# Mutating a nanobody against a bacterial cyclic nucleotide-binding domain-containing protein

The target is a bacterial cyclic nucleotide-binding domain-containing protein.

Target sequence: MSELARIETVVFLQSVDVFSYCKAEEVLRIAAIAQERSVAAGEKIYSANEPAEAMFCVVRGSVKVEPGNGETKIVGPLATFGGVDILRSRLRTTSATAETDTLLLAIESDDLFDLLSNNIEIVKALFRHLIERFQHE

Starting nanobody: EVQLLESGGGLVQPGGSLRLSCAASGRTNFAYTLAWFRQAPGKERELVSEIEFLGYTTYADSVKGRFTISRDNSKNTLYLQMNSLKPEDTAVYYCNARGYRYGEEYTYWGQGTLVTVSS

Co-folded model of the target and the binder:
Amino acid sequence: MSELARIETVVFLQSVDVFSYCKAEEVLRIAAIAQERSVAAGEKIYSANEPAEAMFCVVRGSVKVEPGNGETKIVGPLATFGGVDILRSRLRTTSATAETDTLLLAIESDDLFDLLSNNIEIVKALFRHLIERFQHE
Amino acid sequence: EVQLLESGGGLVQPGGSLRLSCAASGRTNFAYTLAWFRQAPGKERELVSEIEFLGYTTYADSVKGRFTISRDNSKNTLYLQMNSLKPEDTAVYYCNARGYRYGEEYTYWGQGTLVTVSS
């Protein structure tokens, strides 16, 4: 069953960088479509060239993200990954593997796009985050 | 920017106790994973204990049952209670904060506080 209480999921998602401009009621809606996924150390989360069907937030543990050319990133709690693929392409450009026993929140692309289509304020919050990101690059 | 300042280190006999504190200042409105690392002379820096934003903790095997990490978000302070200290715990202890801003990981370190356990 679930490792997180609903309130813990909401509190966690409020702290995730990509959602930092969302209001509490908007984070509640994001939490409603998030699904817990426990992944054992060494288990693949996805492989390059698979269909990109979800983005992920790391609640606990760590994930190795490999582009296949040797440029490897390790991401930990509060990080998000896999979101670019669902926005840009239909295929994964990287592989993701749990380094340690890891708890993720998964947001399926169809659920995310349904949510966004009905919640313009969430879209505006995500764009604000992207704009601030470019100003700090 | 976040600045981290450790305190509470010192000289203690084996079996004794110390409590380390780490005060965070600056931009403390982001969520962070907080941790204690230590570095003994001639060795690499190693993770001692970590506490996630939601309060989940992990410990190095060498300190389990003896050390307790905690955080007080209202004071922006991280603590490490060290009991049953051994000579091998002698090291400089560093406070560490990790978070994400604008899609990138940011890591901050304190200056360190020396703990000496002498027999």
């Amino acid at each position: 069953m679930s490792e997180l209480a609903r309130i813990e999921t909401v509190v966690f998602l409020q702290s995730v960088d990509v959602f930092s401009y969302c209001k509490a009621e908007e984070v509640l809606r994001i939490a409603a479509i998030a699904q817990e996924r426990s992944v054992a150390a060494g288990e693949k989360i996805y492989s390059a060239n698979e269909p990109a069907e979800a983005m992920f937030c790391v609640v606990r543990g760590s994930v190795k993200v490999e582009p296949g050319n040797g440029e490897t990133k390790i991401v930990g709690p509060l990080a998000t990954f896999g979101g670019v693929d669902i926005l840009r392409s239909r295929l994964r450009t990287t592989s993701a593997t749990a380094e340690t026993d890891t708890l993720l929140l998964a947001i399926e692309s169809d659920d995310l796009f349904d949510l966004l289509s009905n919640n313009i304020e969430i879209v505006k919050a995500l764009f604000r985050h992207l704009i601030e990101r470019f100003q700090h690059e | 920017e976040v600045q981290l300042l450790e305190s509470g280190g010192g000289l203690v006999q084996p079996g004794g106790s110390l409590r380390l504190s780490c005060a965070a200042s600056g931009r403390t409105n982001f969520a962070y994973t907080l941790a204690w690392f230590r570095q003994a002379p001639g060795k690499e820096r190693e993770l001692v204990s970590e506490i996630e934003f939601l309060g989940y903790t992990t410990y190095a095997d060498s300190v389990k049952g003896r050390f307790t990490i905690s955080r007080d978000n209202s004071k922006n302070t991280l603590y490490l209670q060290m009991n049953s200290l051994k000579p091998e715990d002698t090291a400089v202890y560093y406070c560490n904060a990790r978070g994400y801003r604008y899609g990138e990981e940011y890591t901050y370190w304190g200056q360190g506080t020396l703990v000496t356990v002498s027999s």

Every structure and outcome here comes from computational prediction, with nothing measured at the bench.

## Y100→V

Y100→V in the nanobody's CDR3 (numbered sequentially along the chain) ranks far worse than the starting sequence, which remains the working design. The tyrosine hydrogen-bonds to the backbone of target G76 and rests against target L78 and A79. Valine lacks both the reach and the hydroxyl, which may be why the mutant has no reliable pose.

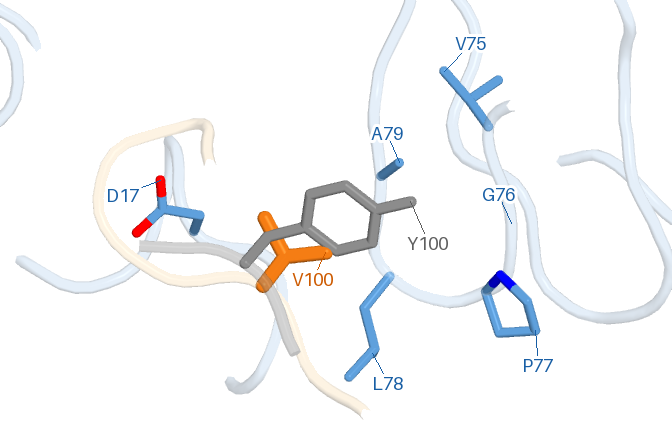
Y100→V near target G76, L78 and A79, with the old side chain gray, the new one orange and target residues blue. The close-ups each come from a single predicted structure, whose polar contacts are dashed; the text counts only contacts that most of the models share.

## A31→G

A31→G in CDR1 is predicted to be harmful, so alanine stays. Its methyl group touches target L78, and without it the nanobody's placement becomes uncertain. Either lost packing or a more flexible loop could be responsible.

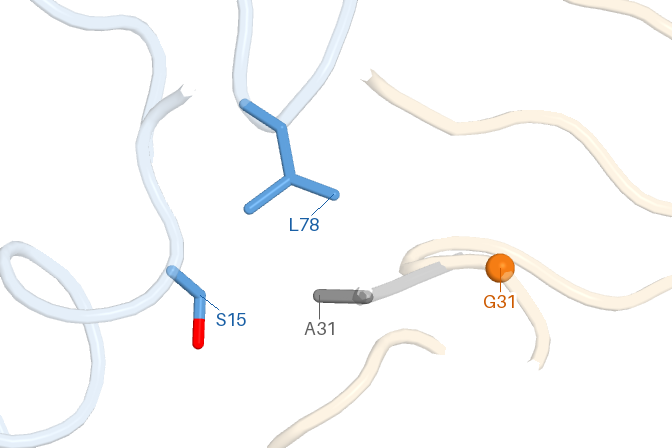
A31→G laid onto the earlier pose, beside target S15 and L78.

## Y100→L

With Y100→L, the nanobody is expected to be a far weaker binder, and the mutation is dropped. No dependable pose emerges. Leucine is longer than valine, so an aliphatic side chain of either size seems unable to replace the ring against target L78 and A79 and the hydrogen bond to G76.

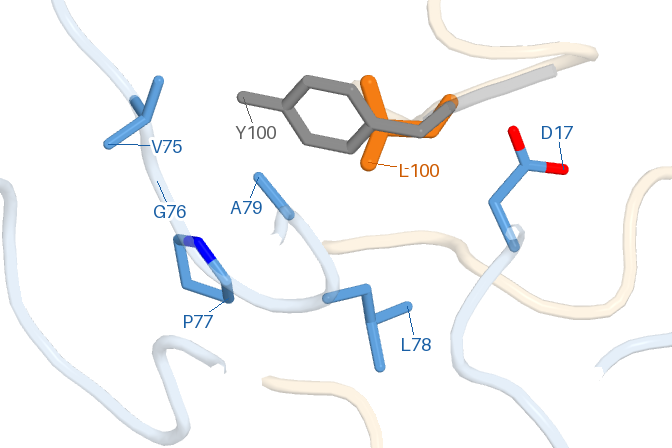
Y100→L with target G76, L78 and A79.

## N29→I, E52→D and Y100→V

Together, N29→I, E52→D and Y100→V rank far worse and are discarded. Binder N29 has no stable target contact to lose, while E52 lies against target R60 and P77. The mutant cannot be placed with confidence, but Y100→V does that alone, so this says little about the other two mutations.

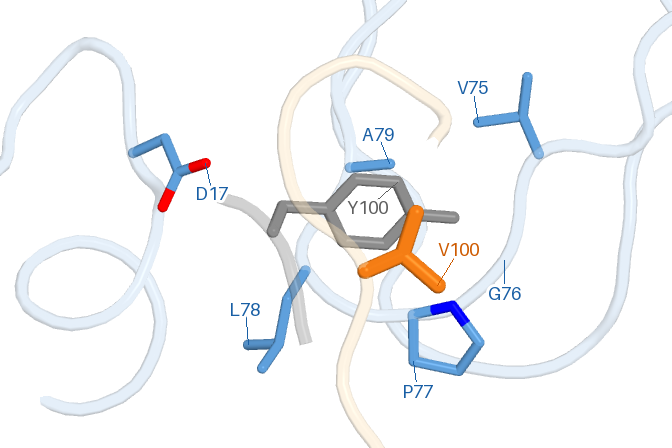
Y100→V from the triple mutant, near target G76, L78 and A79.

## F53→V

F53→V in CDR2 ranks better and becomes the working design. Phenylalanine sits against target S15, whereas valine meets target L78, and neighboring binder L54 gains contact with target E8. A smaller hydrophobic side chain may let the loop settle more closely.

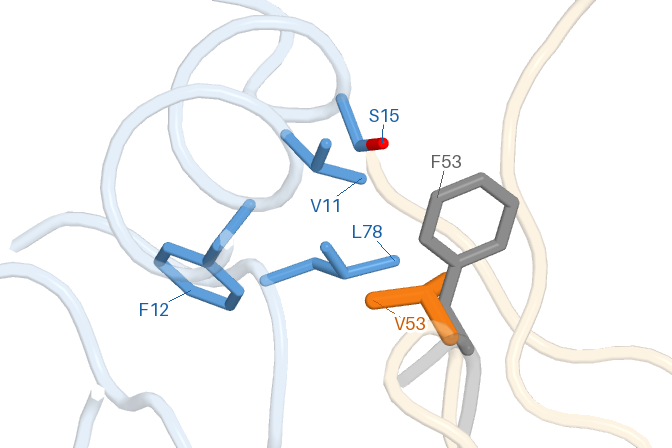
F53→V among target V11, F12, S15 and L78.

## T33→I, E52→D and G103→D

The combination of T33→I, E52→D and G103→D is predicted to be advantageous, and all three carry forward. Isoleucine packs against target P77 and L78, which threonine only grazes. The shorter D52 gives up glutamate's packing and just brushes target R60.

D103 trades glycine's backbone hydrogen bond to target D17 for a salt bridge with target R133. Binder Y102 loses its backbone hydrogen bond to that arginine but gains contact with target H129. The hydrophobic packing and the charge pair are both plausible contributors, though neither is tested alone.

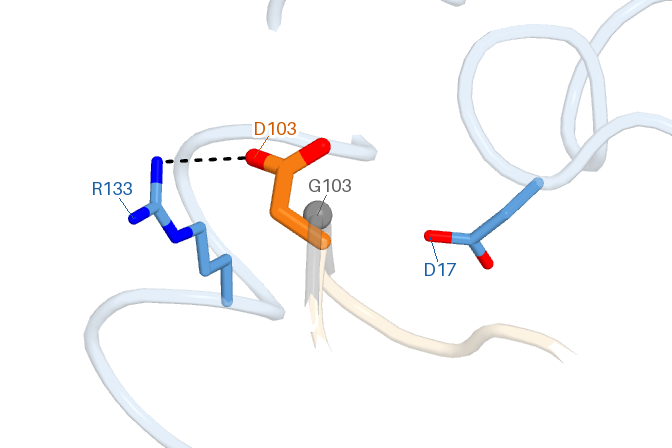
G103→D with target D17 and R133.

## A31→Q and Y56→F

A31→Q with Y56→F is predicted to be tolerated, ranking about level, so the working design is unchanged. Binder residue 31 now lies against target S15, whether alanine or glutamine. F56 leans on target R60 more than tyrosine does, while binder D103 loses packing against target R133 and gains a backbone hydrogen bond to target K73. These changes may cancel out.

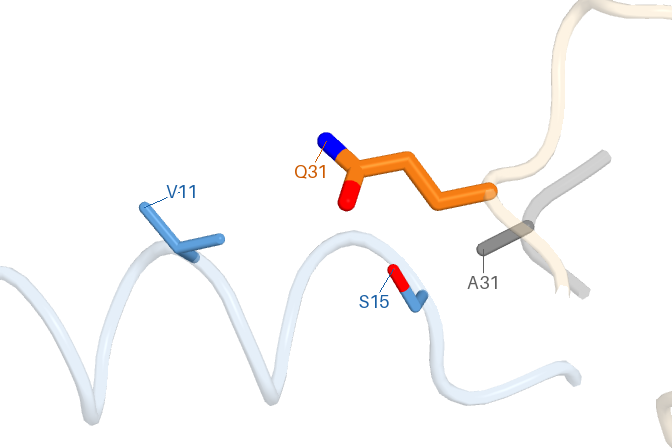
A31→Q beside target V11 and S15.

## F30→I and D52→E

Pairing F30→I with D52→E is predicted to be severely damaging, and neither is kept. Binder residue 30 loses a faint contact with target D17, and residue 52 stays marginal near target R60. Binder Y32 gains packing against target L78 as A31 leaves target S15.

These small shifts do not explain so large a drop. Since earlier working designs accommodate E52, one possibility is that F30 supports the shape of CDR1.

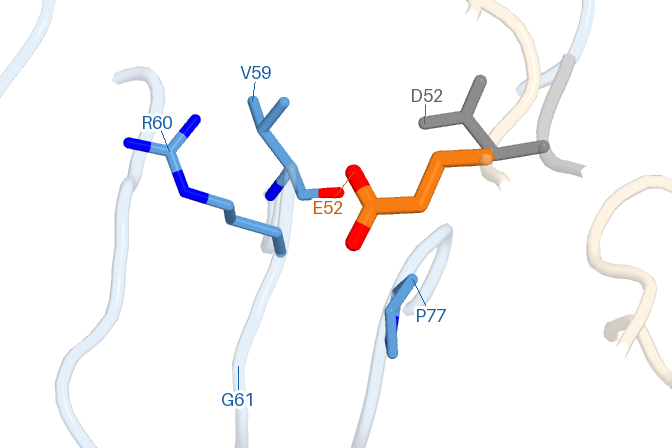
D52→E near target V59, R60 and P77.

## Y56→E

Y56→E ranks worse and is set aside. The tyrosine skims target E3, L4, E8 and R60, while glutamate puts a negative charge close to target E8. Repulsion is the likely cost, even though binder Y102 regains its backbone hydrogen bond to target R133.

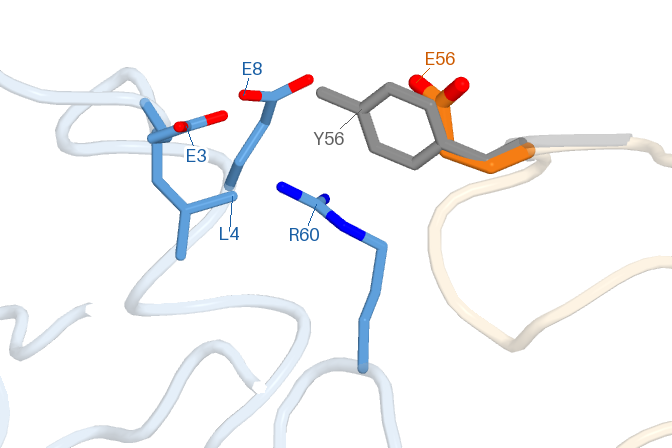
Y56→E with target E3, L4, E8 and R60.

## A31→Y, V53→N and D103→Q

A far weaker binder is expected from A31→Y, V53→N and D103→Q, so the working design stands. No trustworthy pose is found. Tyrosine adds bulk where alanine meets target S15, asparagine is polar where valine meets target L78, and neutral glutamine cannot keep the salt bridge to target R133. Any of these could contribute.

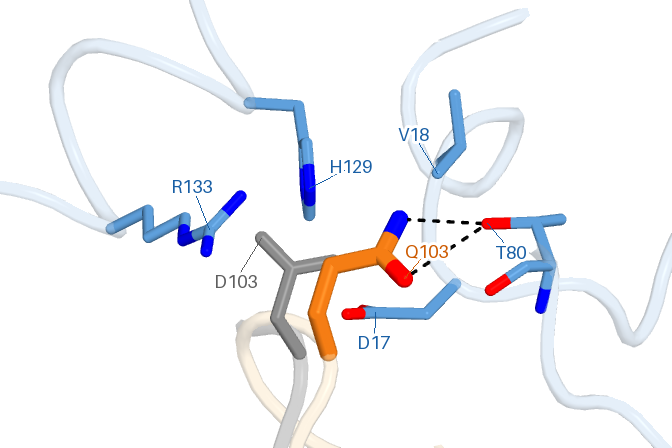
D103→Q near target D17, H129 and R133.

## A31→G and R98→K

A31→G plus R98→K is predicted to be helpful, and both join the working design. Glycine only brushes target S15 and L78, where alanine packs against S15. Neither arginine nor lysine at binder position 98 touches the target consistently, so the contacts leave the gain unexplained.

A31→G alone ranks worse in the starting sequence. Either R98→K supplies the benefit, or the intervening mutations change what suits position 31.

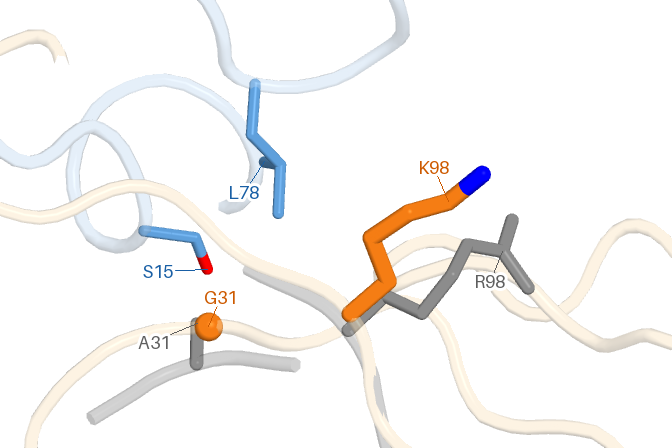
A31→G and R98→K, with target S15 and L78.

## N29→I and Y32→T

N29→I and Y32→T together are predicted to be harmless but bring no gain, and are not adopted. Binder residue 29 still has no lasting target contact, and residue 32 still just grazes target L78, consistent with peripheral roles. Binder R101 loses its hydrogen bond to target Y21 without an evident net cost.

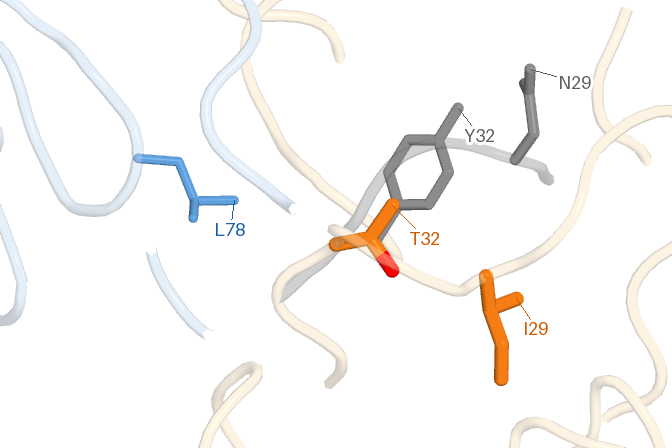
N29→I and Y32→T with target L78, the old binder laid onto the new pose.

## L54→S and Y102→T

The mutant carrying L54→S and Y102→T ranks far worse and is rejected. Binder L54 nestles against target E8, V11 and F12. Y102 lies along target H129, E132, R133 and H136, hydrogen-bonding to target Y21 and, through its backbone, to target D17. Small polar replacements probably strip much of this packing, and the pose becomes unreliable, though the two effects cannot be separated.

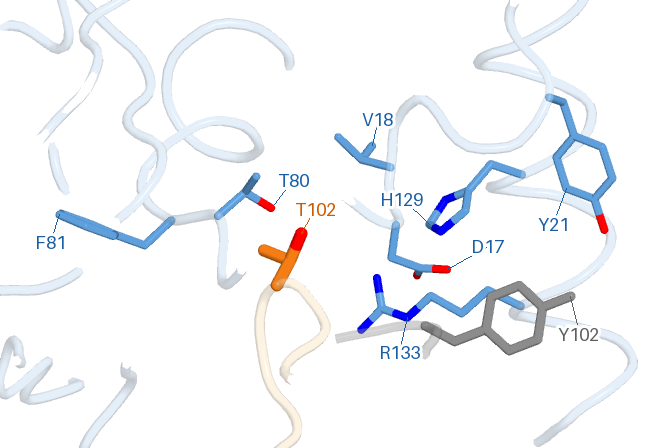
Y102→T laid onto the earlier pose, near target D17, Y21, H129 and R133.

## V53→L, L54→Y and R101→W

Combining V53→L, L54→Y and R101→W is predicted to be very harmful, and none carries forward. L53 keeps target S15 and L78 but loses F12. Y54 leaves the target helix for V59, hydrogen-bonding to its backbone. W101 rests against target D17 and R133, giving up arginine's salt bridge to D17 and hydrogen bonds to target S20 and Y21.

The whole pose shifts, perhaps to accommodate the bulk. Binder N29 and Y32 gain contacts, but I33 loses target L78, Y56 loses target R60, and Y102 loses its backbone hydrogen bond to target D17.

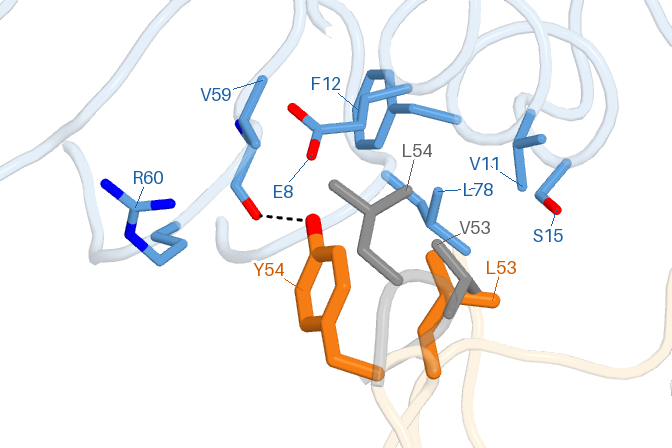
L54→Y and V53→L among target F12, S15, V59 and L78.

## V53→F and D103→L

V53→F with D103→L ranks far worse, leaving the working design in place. The mutant has no convincing pose. Phenylalanine undoes an earlier gain, replacing a valine that fits against target F12, S15 and L78, and leucine cannot pair with the charge of target R133. Both may matter.

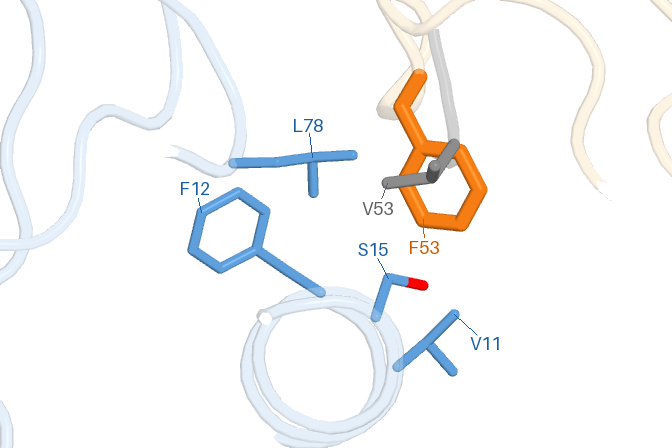
V53→F with target V11, F12, S15 and L78.

## What this target wants from a binder

The best design carries A31→G, T33→I, E52→D, F53→V, R98→K and G103→D. It ranks far better than the start and has a confidently predicted interface.

Final sequence: EVQLLESGGGLVQPGGSLRLSCAASGRTNFGYILAWFRQAPGKERELVSEIDVLGYTTYADSVKGRFTISRDNSKNTLYLQMNSLKPEDTAVYYCNAKGYRYDEEYTYWGQGTLVTVSS

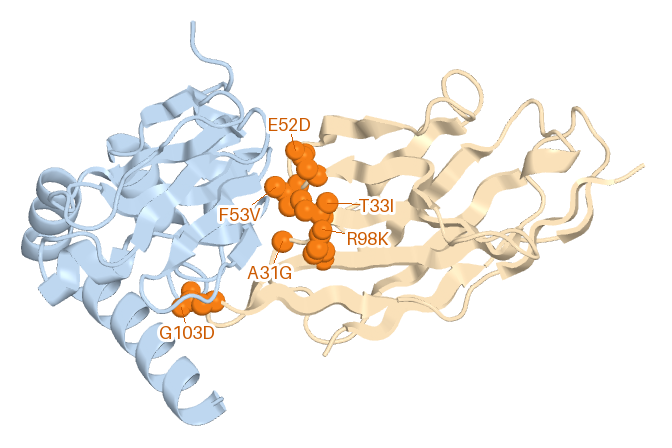
The final complex, with the target pale blue, the binder pale orange and side chains that differ from the start as orange spheres.

In CDR3, the predictions favor tyrosine at 100, reaching target G76, L78 and A79. They also favor a positive R101 opposite target D17, an aromatic Y102 along the target's H129–H136 stretch and an acidic D103 opposite target R133, although these three are only tested alongside other mutations.

In CDR1 and CDR2, they favor modestly sized hydrophobic side chains: I33 against target P77 and L78, V53 against target F12, S15 and L78, and L54 against target V11 and F12. Of these, only V53 is supported by a single mutation.

The clearest things to avoid are valine or leucine at binder position 100, phenylalanine at 53 and a negative charge at 56, near target E8. The combined mutants also caution against making 53 or 54 polar or bulkier, removing the charges at 101 and 103, or shrinking Y102.